# Fitting a nanobody to a peptidase surface of strands and loops

This site poses a problem of mixed chemistry: charged side chains lie among small nonpolar ones, and a binder must cover the nonpolar patches without burying unpaired charges. The target was a peptidase S24/S26A/S26B/S26C domain-containing protein from Micromonosporaceae, possibly a single domain of it. All structures and binding effects described here were computed, and none was measured.

Target sequence: MTIPADQDPDDELALPEALVGHGTLFALTVRGDSMIGAAIRDGDIVVVRRQQTADSGDIVAALVDGETTVAGYRVRDGRAELVPRNPAYDAIPGEGAEILGKVVSVVRRI

Starting nanobody: QVQLVESGGGLVRPGGSLRLSCAASGSTDLIGVMGWYRQAPGKQRELVARISKRGSTEYADSVKGRFTISRDNAKNAVYLQMNSLKPEDTAVYYCNAEVYGLPVDDYWGQGTQVTVSS

Predicted structure:
Amino acid sequence: MTIPADQDPDDELALPEALVGHGTLFALTVRGDSMIGAAIRDGDIVVVRRQQTADSGDIVAALVDGETTVAGYRVRDGRAELVPRNPAYDAIPGEGAEILGKVVSVVRRI
Amino acid sequence: QVQLVESGGGLVRPGGSLRLSCAASGSTDLIGVMGWYRQAPGKQRELVARISKRGSTEYADSVKGRFTISRDNAKNAVYLQMNSLKPEDTAVYYCNAEVYGLPVDDYWGQGTQVTVSS
């Protein structure tokens, strides 16, 4: 199946459905090191299933202050928050963030 | 695996002070938020204070102005300075560490008893 890249809409990835699953998918290139605890590194491609909600424990793509961010999603004490998987970064309050989808796969060129 | 060892609990009179310490060992690279929770008999465990690796803090309303959390990132240790102690602070105090892997896991110490009594 062919998956559009979010940062360049003319770019597409051809990936097997067994790897990425079902649904409306898009891809993002990860910038920075905020997700290294989840083994997601700078330059990795994450495949995102479009959805507006997430479960606690999911990794999501979310829009925060106009920027697309990849982070863990957690509900703690009844409040949603985005938790980078790198302790050098603080959690982001979930109110004011828009969930774009759930990360379902990570692809890395070596 | 992360192991947490608390110390510093004990018996103190109202108005007194105690300092709790907690040291983490094991696979400590991804330790993020550390903190202190407490549980009194017959009550649910409740947050006392949390501190991020960058030093951002959160306190329960009942302890603000009396308790101070701090940490030493090089030692993977977290501390709770408890001043102006009240009988209602009596509880078992548990050290907590969040480890930022997949999934985020919470690790807990064995607890240390704090008793505030005349």
């Amino acid at each position: 199946m062919t998956i559009p890249a979010d940062q360049d809409p003319d770019d597409e990835l051809a990936l097997p459905e067994a790897l990425v699953g079902h649904g409306t998918l898009f891809a993002l290139t990860v910038r920075g090191d905020s997700m290294i605890g989840a083994a997601i590194r700078d330059g990795d491609i994450v495949v995102v299933r479009r959805q507006q909600t997430a479960d606690s424990g999911d990794i999501v793509a979310a829009l925060v202050d106009g920027e697309t961010t990849v982070a863990g999603y957690r509900v703690r004490d009844g409040r949603a928050e985005l938790v980078p998987r790198n302790p050098a970064y603080d959690a982001i309050p979930g109110e004011g963030a828009e969930i774009l989808g759930k990360v379902v796969s990570v692809v890395r060129r070596i | 695996q992360v192991q947490l060892v608390e110390s510093g609990g004990g018996l103190v009179r109202p108005g007194g002070s105690l300092r709790l310490s907690c040291a983490a060992s094991g696979s400590t690279d991804l330790i993020g938020v550390m903190g202190w929770y407490r549980q009194a008999p017959g009550k649910q465990r409740e947050l006392v204070a949390r501190i991020s690796k960058r030093g951002s803090t959160e306190y329960a309303d009942s302890v603000k102005g009396r308790f101070t959390i701090s940490r030493d990132n090089a030692k993977n240790a977290v501390y709770l300075q408890m001043n102006s102690l009240k009988p209602e602070d009596t509880a078992v105090y548990y050290c907590n560490a969040e480890v930022y892997g997949l999934p985020v896991d919470d690790y807990w110490g064995q607890g240390t008893q704090v008793t505030v009594s005349s």

Residues are numbered sequentially along each chain, without an antibody numbering scheme. Every mutation was made in the binder and judged against the baseline, the best design up to that point. The first baseline was the starting nanobody, whose position on the target was uncertain.

## Positions in CDR3 and CDR1

With p.Leu102Pro in CDR3, the binder was predicted to bind less strongly. Proline restricts the backbone, but neither version docked reliably, so contacts could not explain the loss.

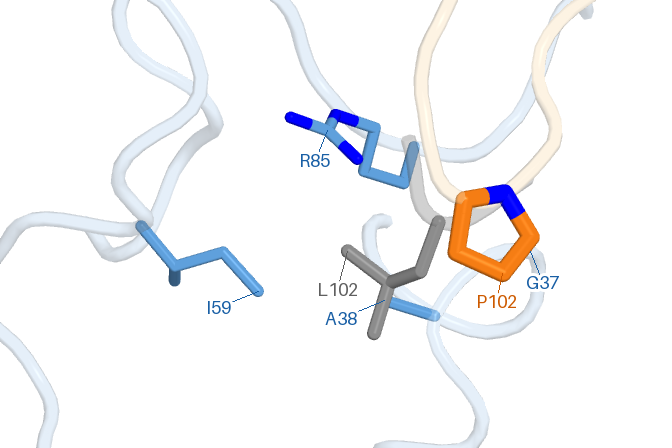
The p.Leu102Pro mutation near target Gly37, Ala38 and Arg85, with the old side chain gray, the new one orange and target residues blue. Only one of the repeated predictions is pictured each time, with dashes for its possible hydrogen bonds; a bond that most other predictions lack is treated as absent in the text.

The binder was altered by p.Leu30Asn in CDR1 and p.Gly101Asp in CDR3, and its predicted grip loosened. Both introduced polar side chains, but placement stayed uncertain and their effects could not be separated.

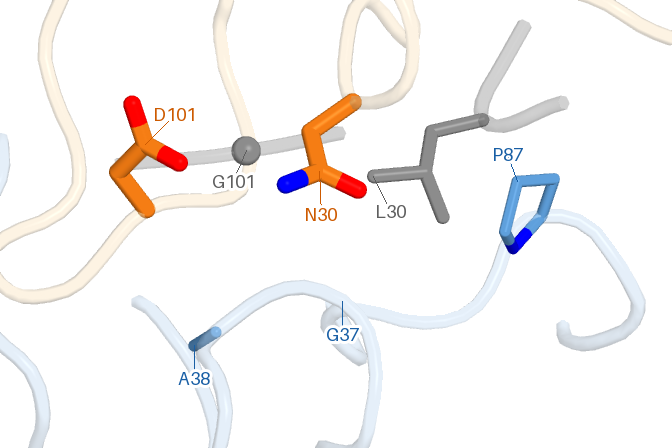
The p.Leu30Asn and p.Gly101Asp mutations with target Gly37, Ala38 and Pro87.

## The basic residues of CDR2

For p.Lys53Tyr, the predicted verdict was a probable wash. Exchanging a flexible cation for an aromatic ring left the binding position unresolved, and the baseline kept its lysine.

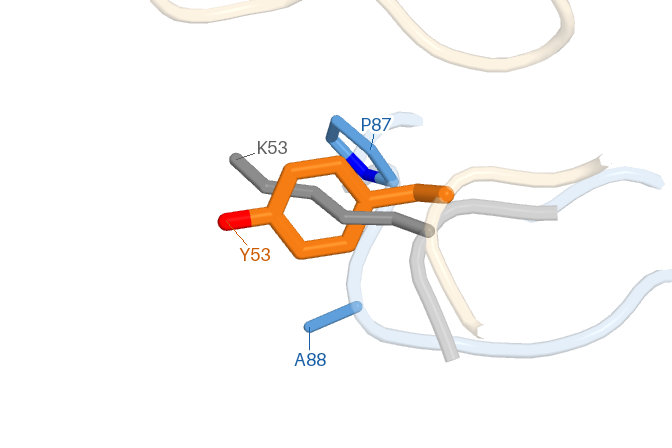
The p.Lys53Tyr mutation beside target Pro87 and Ala88.

When edited by p.Arg50Thr, the binder was expected to bind less strongly. Threonine gave up arginine's reach and charge, though there were no dependable contacts to show which mattered.

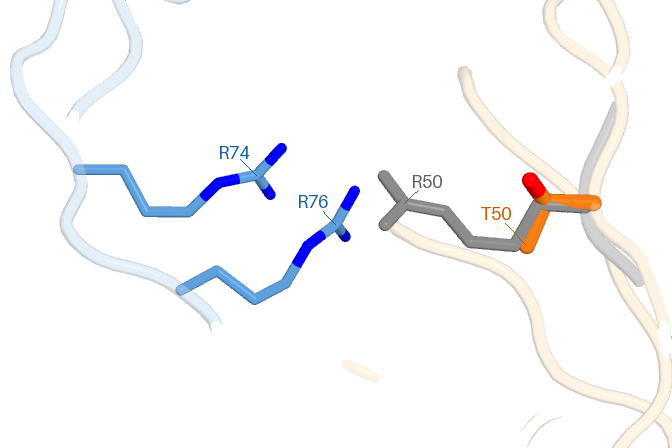
The p.Arg50Thr mutation with target Arg74 and Arg76.

The next design carried p.Arg54Phe, which loosened the modelled grip. The ring kept bulk but could not donate hydrogen bonds; docking remained too uncertain to confirm that explanation.

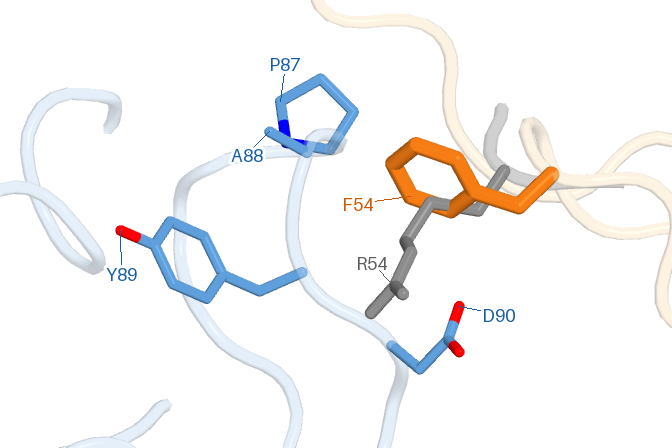
The p.Arg54Phe mutation beside target Pro87 through Asp90.

For p.Arg54Gly, the prediction was a probable impairment, again without a settled interface. Since both a ring and removal of the side chain fared worse, arginine's charge or hydrogen bonding may have been useful.

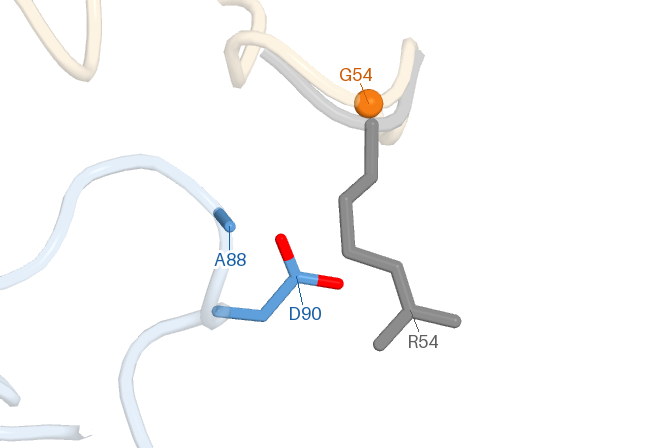
The p.Arg54Gly mutation with target Ala88 and Asp90.

## Paired changes across the binding loops

Given p.Leu30Glu and p.Leu102Glu together, the binder was computed to bind less strongly. Two nonpolar side chains became acids, and no trustworthy interface emerged to explain the result. The starting sequence remained the baseline.

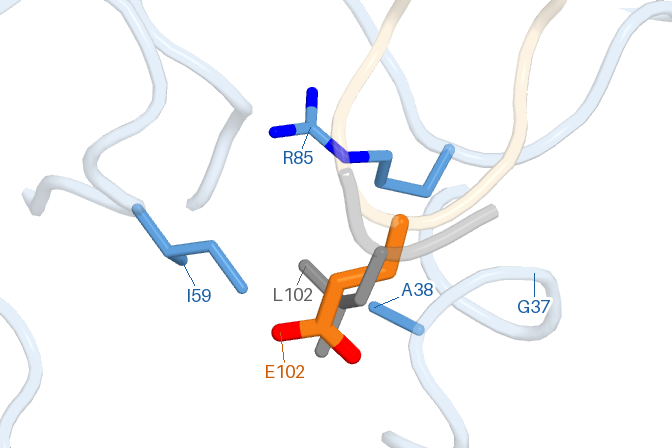
The p.Leu102Glu mutation near target Gly37, Ala38 and Arg85.

The binder was altered in CDR3 by p.Tyr100Trp and p.Leu102Pro. Its predicted grip tightened greatly, and this design became the baseline. A well-defined complex appeared, with binder Trp100 lying against target Val83, Pro84, Arg85, Asn86, Pro87, Asp90 and Ala91, and binder Pro102 against target Ala38. Because proline alone had hurt, the broad indole was the likelier source of the gain, although the two may have cooperated.

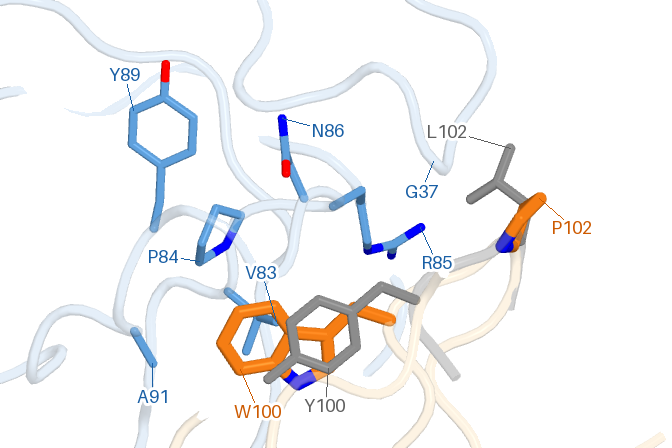
The p.Tyr100Trp and p.Leu102Pro mutations with target Gly37, Val83 through Asn86, Tyr89 and Ala91.

For p.Ser52Glu in CDR2 with p.Gly101Val, the prediction was a probable severe impairment. Binder Ser52 had hydrogen-bonded to target Asp90, and the backbone of binder Gly101 to target Arg85; afterwards the complex was no longer reliably defined. Glutamate might have repelled the aspartate, or valine might have crowded the loop.

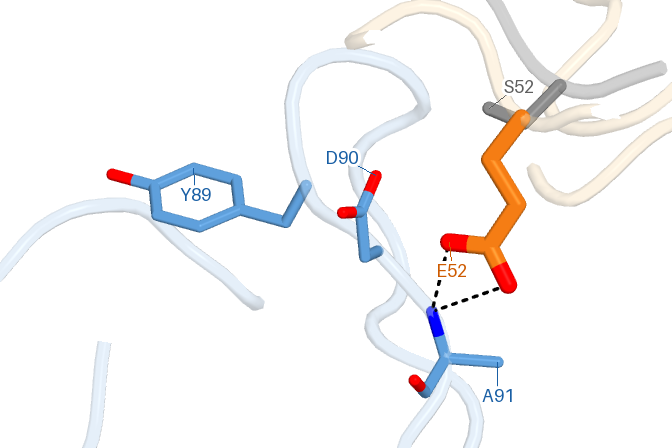
The p.Ser52Glu mutation beside target Tyr89, Asp90 and Ala91.

With p.Leu30Gly and p.Gly32Pro in CDR1, the binder was predicted to bind less strongly. Binder Leu30 had rested on target Gly37 and Pro87, whereas glycine only grazed Pro87. At binder position 32, proline made fuller contact with Pro87 than glycine had.

Elsewhere, binder Glu58 lost its salt bridge to target Arg76, and binder Arg54 its hydrogen bond to the target Ala88 backbone. New hydrogen bonds, from binder Tyr37 to target Arg76 and from the binder Trp100 backbone to target Arg85, apparently did not compensate. The baseline stood.

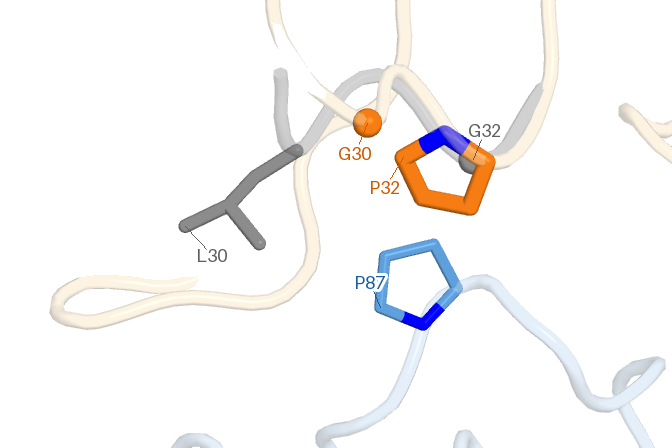
The p.Leu30Gly and p.Gly32Pro mutations near target Pro87, with the old binder laid onto the new pose.

## CDR3 opposite target Arg85

The binder was altered by p.Gly101Leu alone, and its computed grip loosened sharply. The backbone hydrogen bond to target Arg85 gave way to uncertain docking. Leucine has the same backbone groups, so the cause was probably crowding or the loss of a conformation that favors glycine. That reading also fitted the designs containing aspartate or valine here.

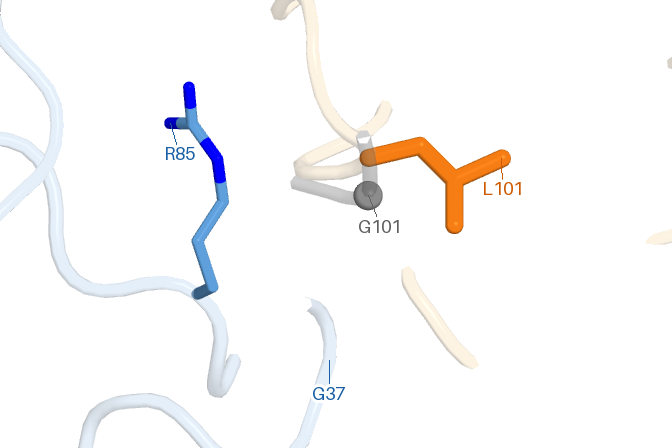
The p.Gly101Leu mutation with target Gly37 and Arg85.

For p.Pro102Asp, the prediction was a probable large improvement, and it was carried forward. Aspartate kept proline's contact with target Ala38 and added a salt bridge to target Arg85. That pairing plausibly outweighed the loss of a hydrogen bond between binder Ser56 and target Asp90, and a closer approach of binder Arg50 to the like-charged target Arg74. Glutamate here had not rescued the starting sequence, but it was longer, came with another mutation and lacked the support of binder Trp100.

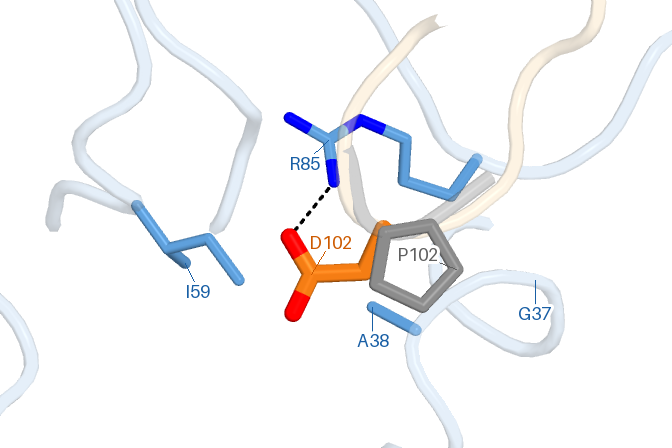
The p.Pro102Asp mutation with target Gly37, Ala38 and Arg85.

## Around the target's Val83 to Asp90 segment

When edited by p.Arg54Gly and p.Val104Asp, the binder was expected to bind far less strongly. Binder Arg54 had lain along target Ala88, Tyr89 and Asp90, hydrogen-bonding to the Ala88 backbone, while binder Val104 in CDR3 had leaned on target Arg85. The mutant could not be placed with confidence. Either change could have contributed, though glycine at 54 had already fared worse alone.

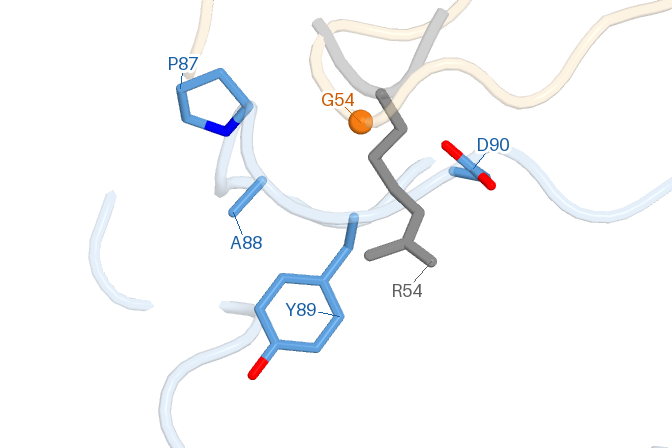
The p.Arg54Gly mutation beside target Pro87 through Asp90.

The binder was altered by p.Trp100Tyr, restoring the original residue, and its predicted grip loosened greatly. Tyrosine still met target Val83, Arg85, Asn86 and Pro87, but no longer reached Pro84 or Asp90. Binder Ser56 regained its hydrogen bond to target Asp90, to little avail. This reversal isolated tryptophan's contribution and suggested that its larger ring surface mattered.

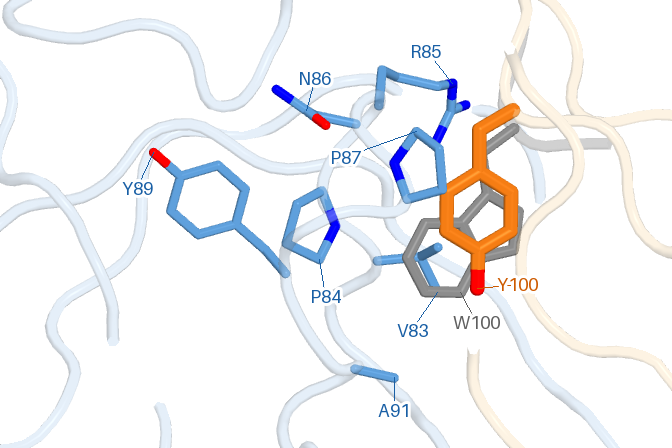
The p.Trp100Tyr mutation with target Val83 through Pro87, Tyr89 and Ala91.

For p.Pro103Tyr in CDR3, the prediction was a probable improvement, and this design became the baseline. Proline had made no consistent target contact, and tyrosine merely brushed target Arg85. However, binder Asp102 gained a backbone hydrogen bond to that arginine while leaving target Ala38, and binder Val104 drew away from the arginine. The benefit may have been indirect, with removal of proline letting the loop resettle.

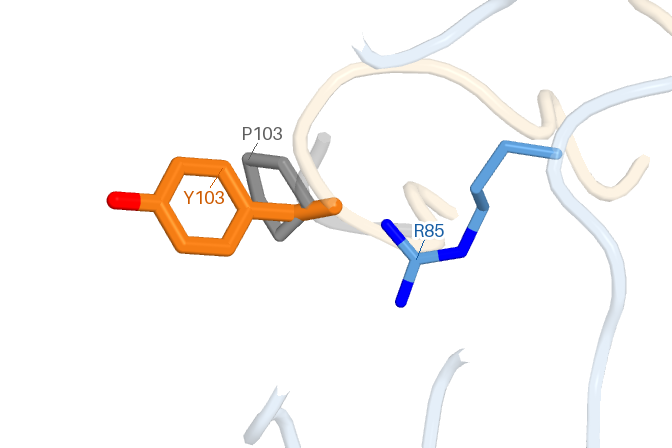
The p.Pro103Tyr mutation beside target Arg85.

With p.Gly32Tyr in CDR1, the binder was predicted to bind far less strongly. Glycine had made only glancing contact with target Pro87, and tyrosine left the docking uncertain. There may have been little room, or the loop may have needed glycine's flexibility; the design containing proline here had also fared worse.

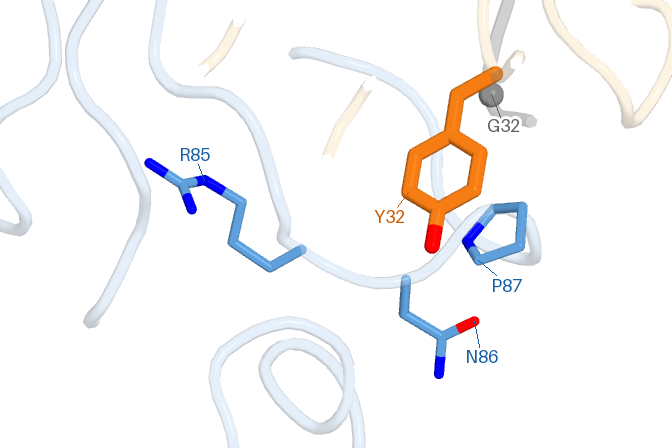
The p.Gly32Tyr mutation with target Arg85, Asn86 and Pro87.

## The whole interface

The best design carried p.Tyr100Trp, p.Leu102Asp and p.Pro103Tyr. It had a confidently modelled interface and was predicted to bind far better than the start.

Final nanobody: QVQLVESGGGLVRPGGSLRLSCAASGSTDLIGVMGWYRQAPGKQRELVARISKRGSTEYADSVKGRFTISRDNAKNAVYLQMNSLKPEDTAVYYCNAEVWGDYVDDYWGQGTQVTVSS

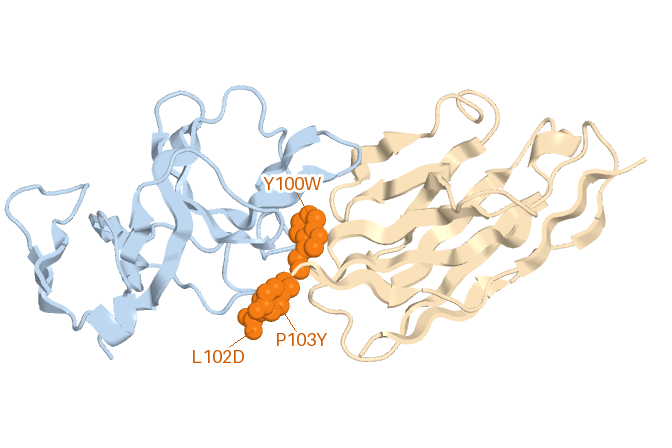
The final complex, with the target pale blue, the binder pale orange and side chains that differ from the start as orange spheres.

The predictions favored a binder built around target Val83 through Pro87, with a broad aromatic side chain, tryptophan, at binder position 100. They favored glycine at 101 and aspartate at 102, both making backbone hydrogen bonds to target Arg85, although the aspartate's earlier salt bridge was not evident in the final model. Tyrosine was preferred to proline at 103.

Other binder residues supported this core, though most were not tested singly. Ser52 hydrogen-bonded to target Asp90, and Arg54 to the target Ala88 backbone. The acids Glu58 and Glu98 paired with target Arg76 and Arg74, respectively, while nonpolar Leu30 and Val104 covered target Gly37 and Val83.

The predictions argued against bulk at binder positions 32 and 101, a smaller ring at 100, and loss of arginine at 54. Binder Arg50 remained near two target arginines, yet threonine there had fared worse in the starting sequence, so even an apparent charge conflict was no sure guide to improvement.